Designing a minibinder against the MnmE G domain

The target is the TrmE-type G domain of the tRNA modification GTPase MnmE from Mycoplasmopsis synoviae: GIKLAIVGKPNVGKSSLLNTMLKEDKAIVTNVAGTTRDIVEGIYYLDNFIFKIIDTAGIRKTRQEIEKIGIERSYKAILDADIVLHLFDNLNSEDEFDLDIKKIVQENNKNYIKVVNKSDLKSDIKWSDDFIKISAKNNDIKNLEDHLLKIYS

The starting binder has 63 residues: PPMSFGRMFVAMYLLLRRNSIRDIERNAERYARRMGISEEEFRRFLRRQVRYREKGGLDAFFA

In silico complex, binder last:
Amino acid sequence: GIKLAIVGKPNVGKSSLLNTMLKEDKAIVTNVAGTTRDIVEGIYYLDNFIFKIIDTAGIRKTRQEIEKIGIERSYKAILDADIVLHLFDNLNSEDEFDLDIKKIVQENNKNYIKVVNKSDLKSDIKWSDDFIKISAKNNDIKNLEDHLLKIYS
Amino acid sequence: PPMSFGRMFVAMYLLLRRNSIRDIERNAERYARRMGISEEEFRRFLRRQVRYREKGGLDAFFA
Repeated sequence: GIKLAIVGKPNVGKSSLLNTMLKEDKAIVTNVAGTTRDIVEGIYYLDNFIFKIIDTAGIRKTRQEIEKIGIERSYKAILDADIVLHLFDNLNSEDEFDLDIKKIVQENNKNYIKVVNKSDLKSDIKWSDDFIKISAKNNDIKNLEDHLLKIYS
Repeated sequence: PPMSFGRMFVAMYLLLRRNSIRDIERNAERYARRMGISEEEFRRFLRRQVRYREKGGLDAFFA
């Protein structure tokens, strides 16, 4: 399957997006063999494509569990991905941390898509046309799904 | 040859987890040499990572 990693600053809604995708009839959640409870892979079916949503440092984990996960493991998850979804918050503009995330992804020649979450909320921030607008909380991710199908068709 | 940006990012994160900012700055020349960058570049990168930590970003970087 196509390995998809979700990255972004704290509080942009990474876990909300993961949960929305995994609640769909199209998703299967499995534990990664030979690991502790710290990594969960989700299988997400979209049309005739299979996506594996790989754990990027425990998107679904508590703060205490995240503190035990090494940043090296998170970095390796980006290196293992086929496509990286960089999630942004509609209420907070791009900053230097986002630029560092972009550098890490791009130096490894990964497919890279930019997604703005919380698009149901009013904002003064103007996002360029290459940002895909969604609302994970409202289960409004069709724009993302359409874009993924366009990349792989 | 310089370390890749991703490797430098991870290395700086680990330095901040294991050492005080003062100790890191005291040894900046040695760390910069290991990373293949100038001391000025190292100190700029350190300050950026400290800002991430102050905003809670480093602990939730990929979470």

The site centres on target Ile71, Tyr75, Phe97 and Ile104, a hydrophobic patch bordered by acidic Glu96, Asp100 and Glu107. The binder covers it with its first and third helices, while its tail reaches toward target Pro10 and Lys14. All structures and outcomes here are computed, not measured. Each round mutates the best design so far, called the template.

Round 1 makes G6Y, F9D, G57V and A63M. In the binder's first helix, Gly6 forms a backbone hydrogen bond to target Glu107, and Phe9 lies against target Ile71, Phe97, Asp100 and Ile104. In its tail, Gly57 grazes the target and Ala63 meets target Lys14 and Ile66. Relative to the template, the set greatly weakens the predicted association. No reliable pose emerges. Putting a carboxylate on a greasy patch beside target Asp100 is a plausible cause, though untested alone.

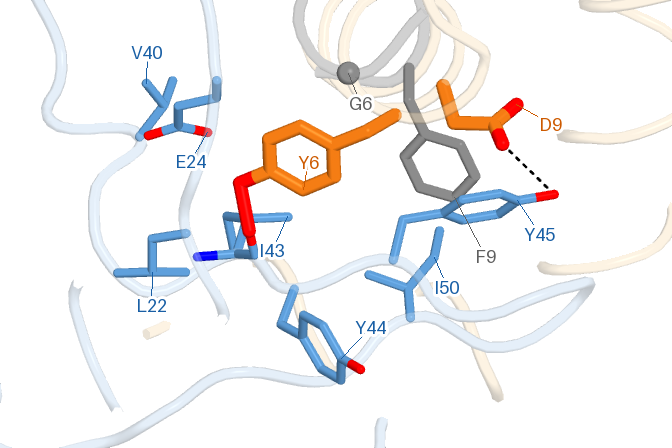
G6Y and F9D near target Val40, Ile43 and Tyr45, with the old binder overlaid on the new pose, old side chains gray, new ones orange and target residues blue. Dashes in these pictures mark polar contacts in a single prediction; the text follows the consensus of the predictions, so the two can differ.

Round 2 tries M8A, V10F, N19R and G57L. Binder Val10 touches target Ile71 and Tyr75, while binder Met8 and Asn19 make no lasting contact. Predicted affinity turns out about unchanged. The new Phe10 adds target Glu72, and the new Leu57 reaches target Lys9, Pro10 and Phe97, but contacts lost elsewhere may offset these.

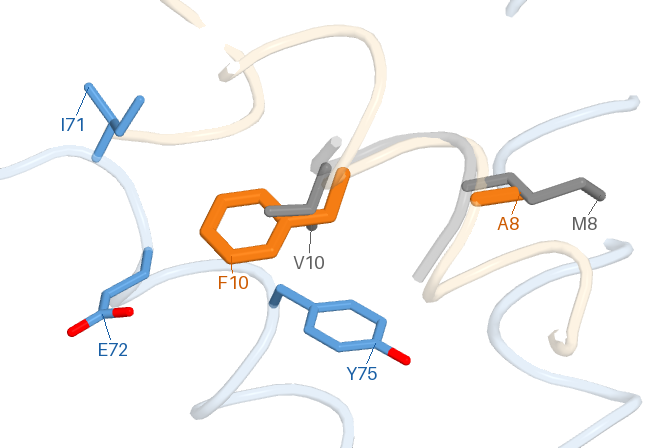
V10F and M8A with target Ile71, Glu72 and Tyr75.

Round 3 combines S4P, G57Y and A63L. Binder Ser4 skims target Tyr75 and Glu107, binder Gly57 skims target Pro10 and Phe97, and binder Ala63 bonds through its backbone to target Lys14. The modelled outcome is a large gain, and this becomes the template. The new Tyr57 rests on target Lys9, Pro10 and Phe97 and hydrogen-bonds to Asp95, while the new Leu63 meets target Lys14 and Ile59. Fuller tail packing may help, as may a loop stiffened by proline, but their shares cannot be separated.

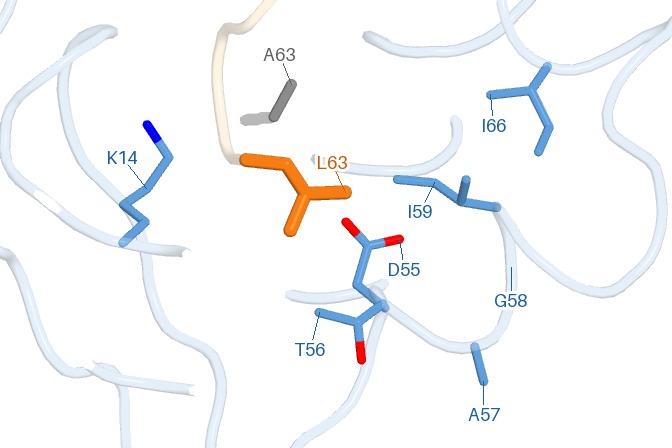
A63L with target Lys14, Ile59 and Ile66.

Round 4 makes F9Y, Y52H, F61M and F62Q. Binder Phe9, Tyr52 and Phe61 surround target Phe97, and binder Phe62 touches target Val7, Ser74 and Ile78. The computed association weakens sharply. The pose shifts, the new Tyr9 loses target Ile104, and the new His52 lacks the old bonds to the target backbone. Disrupting the aromatic cluster is a likely explanation.

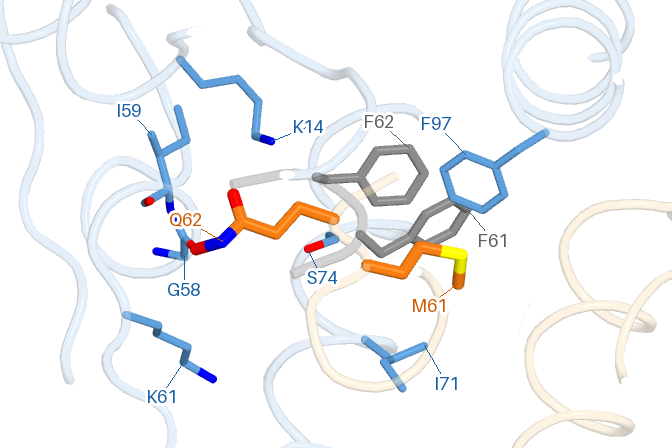
F62Q and F61M with target Lys14, Gly58, Ile59 and Phe97.

Round 5 tests F45L, at a third-helix position with no persistent target contact. Expected affinity stays about level. The leucine also sits off the interface, which probably explains the result, although binder Phe61 changes partners.

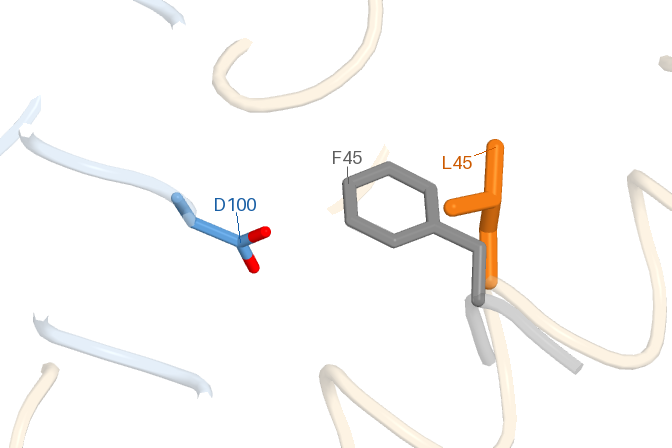
F45L with target Asp100.

Round 6 brings R48H, Y52N, F62L and L63I. Binder Arg48 forms a salt bridge with target Asp100, and binder Tyr52 hydrogen-bonds to that residue and to the backbone of target Glu96 and Phe97. The tail pair touches target residues including Val7 and Ile59. The predicted outcome is a loss. The new His48 and Asn52 both hydrogen-bond to target Asp100, but these shorter side chains probably cannot replace the salt bridge and tyrosine packing.

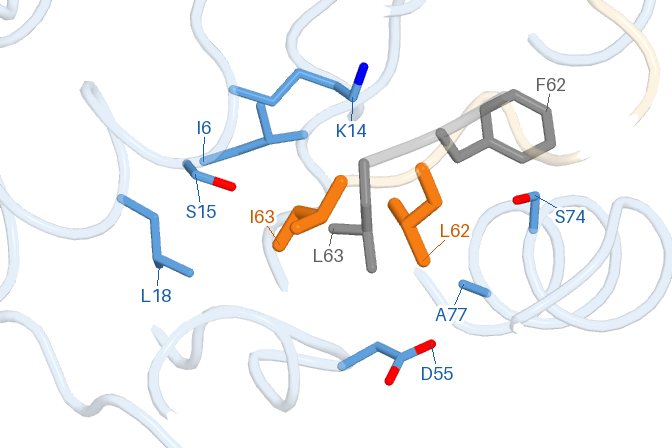
F62L and L63I with target Lys14, Asp55, Ser74 and Ala77.

Round 7 makes P4S, R7E, F61L and L63A. Binder Pro4 and Arg7 lie by target Tyr75, binder Phe61 covers target Ile71, Phe97 and Ile101, and binder Leu63 meets target Lys14 and Ile59. The set weakens the modelled association. The restored Ser4 hydrogen-bonds to target Tyr75, but the restored Ala63 loses the leucine's packing. Undoing part of round 3 may be the cost, though the other mutations could contribute.

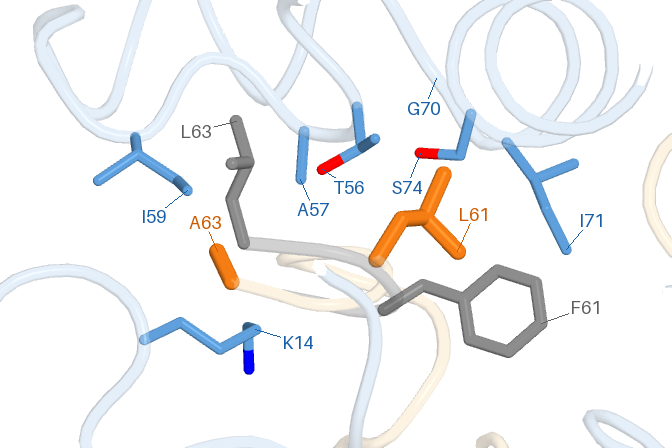
F61L and L63A with target Lys14, Ile59, Gly70 and Ile71.

Round 8 tries F9Y, F62S and L63K, replacing side chains that touch target Phe97, Val7 and Ile59, respectively. Predicted affinity turns out much lower. The pose moves, and the binder's tail forms backbone bonds with target Asn11. The new Tyr9 still covers the patch, so burying its hydroxyl may be costly, as may losing hydrophobic tail contacts.

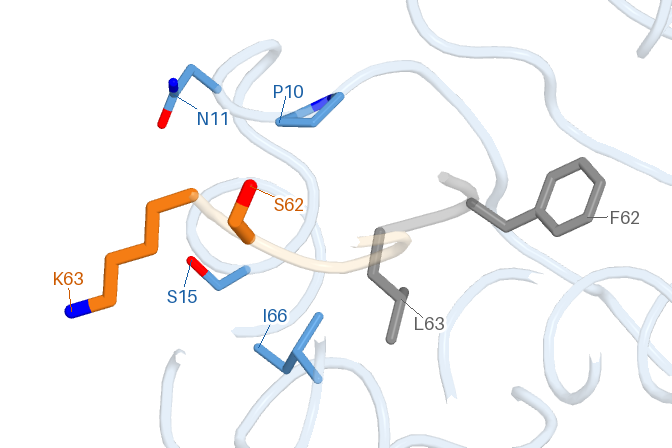
F62S and L63K near target Pro10, Asn11 and Ser15, with the old binder overlaid on the new pose.

Round 9 tests F62D alone, removing the ring that meets target Val7, Ser74 and Ile78. The computed outcome is roughly a wash. The new Asp62 only brushes target Lys68, but the binder repositions and its Arg17 forms a salt bridge with target Glu72, perhaps compensating. Losing this ring therefore need not explain the earlier setbacks.

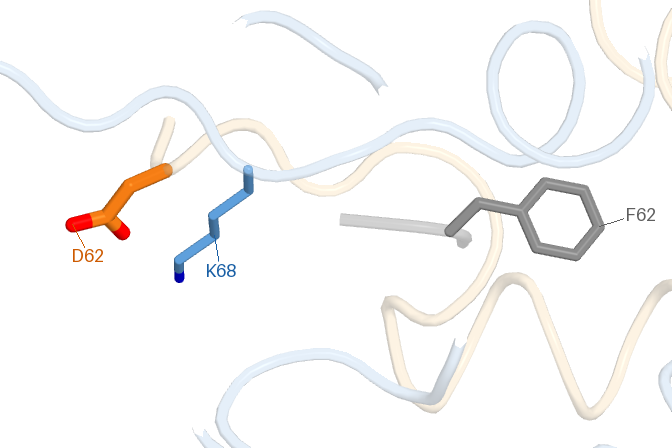
F62D near target Lys68, with the old binder overlaid on the new pose.

Round 10 combines M8A, N19S, A60S and F61L. The first two lie off the interface, binder Ala60 touches target Pro10, and binder Phe61 covers target Ile71, Phe97 and Ile101. The set strengthens the predicted association and becomes the template. The new Leu61 sits against target Gly70 and Ile71, while binder Phe62 gains target Ile71 and Ile104. The tail may fit better, but F61L also appeared in round 7's loss and cannot take sole credit.

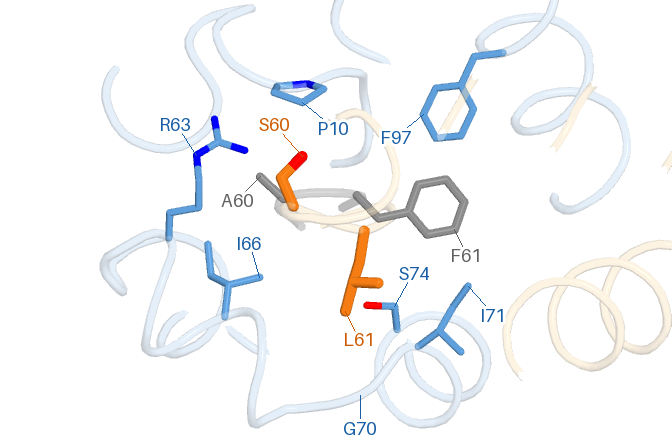
F61L and A60S with target Pro10, Ile66, Gly70 and Ile71.

Round 11 tests F5R. The binder's ring lies across target Asp100, Lys103 and Ile104. Modelled affinity comes out far lower. The arginine keeps the backbone bond to target Glu107 but leaves Ile104 and brings positive charge beside Lys103. Lost packing and repulsion probably act together.

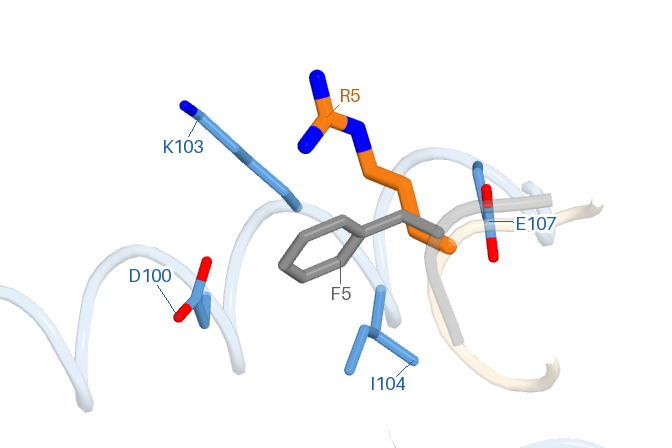
F5R with target Asp100, Lys103, Ile104 and Glu107.

Round 12 tests P4Y, where the proline only grazes target Tyr75 and Glu107. The predicted result is a large loss. The tyrosine hardly reaches the target either, so its own contacts do not explain this. Proline may help set up the start of the binder's first helix.

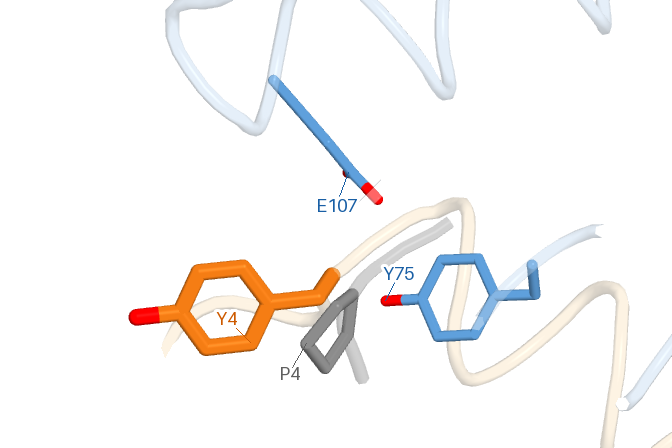
P4Y with target Tyr75 and Glu107.

Round 13 tests Y13A, where the first-helix tyrosine leans on target Ile71. The computed association strengthens, and the mutation joins the template. The alanine scarcely touches that isoleucine, and binder Phe62 returns to target Val7. The contacts offer no clear reason, though less crowding around target Ile71 is possible.

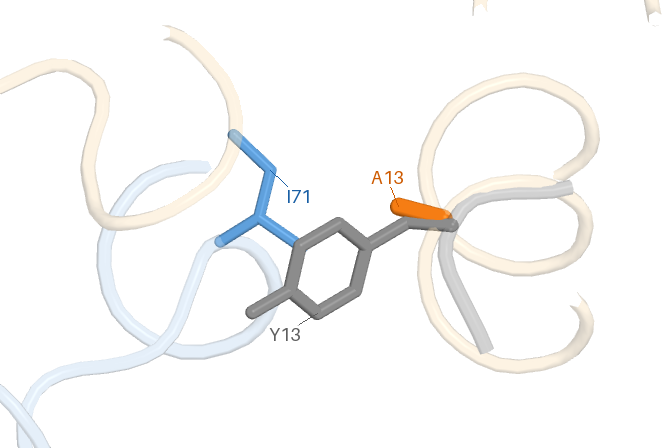
Y13A with target Ile71.

Round 14 makes R48N, D59Y, L61V and F62Y. Binder Arg48 pairs with target Asp100, and binder Asp59 skims target Gly70 and Ile71. Binder Leu61 now nestles among target Ile71, Ser74, Phe97 and Ile101, with binder Phe62 against target Val7 and Ala77. Expected affinity turns out lower. The pose shifts, the new Asn48 loses the salt bridge, and the new Val61 keeps only target Ile71 and Phe97. These losses may outweigh fresh salt bridges from binder Arg44.

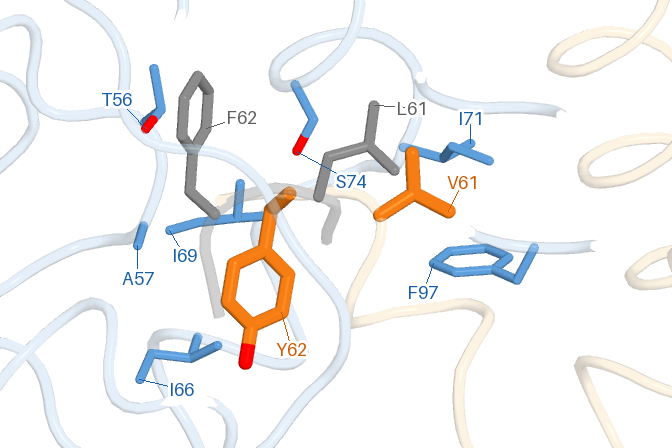
F62Y and L61V with target Ala57, Ile66, Ile71, Ser74 and Phe97.

The best design comes from round 13 and carries S4P, M8A, Y13A, N19S, G57Y, A60S, F61L and A63L. Its interface is confidently modelled, and it is predicted to bind far better than the start: PPMPFGRAFVAMALLLRRSSIRDIERNAERYARRMGISEEEFRRFLRRQVRYREKGYLDSLFL

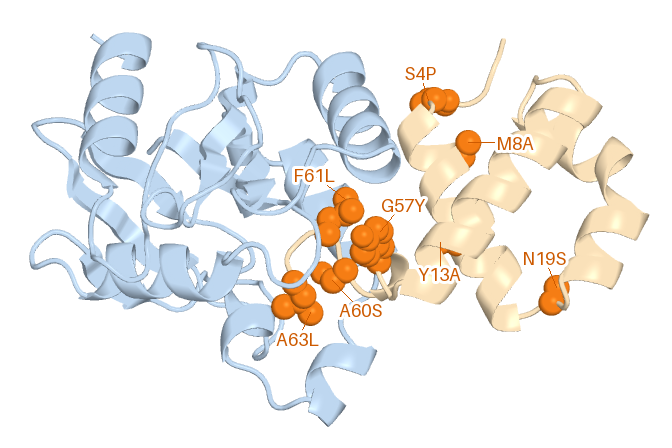
The final complex, with the target pale blue, the binder pale orange and side chains that differ from the start as orange spheres.

The predictions favor binder Phe5 and Phe9 on the hydrophobic surface around target Ile104, with binder Arg48, Arg51 and Tyr52 supplying salt bridges and hydrogen bonds along target Glu96 and Asp100. In the binder's tail, they favor aromatic Tyr57 and aliphatic Leu61 and Leu63, although each arrived alongside other mutations. They also prefer proline over tyrosine at binder position 4 and alanine over tyrosine at 13, while tolerating leucine at 45 and aspartate at 62. They argue against positive charge at binder position 5, next to target Lys103, and, on the weaker evidence of combined mutations, against more polar side chains at 9 or shorter ones at 48 and 52.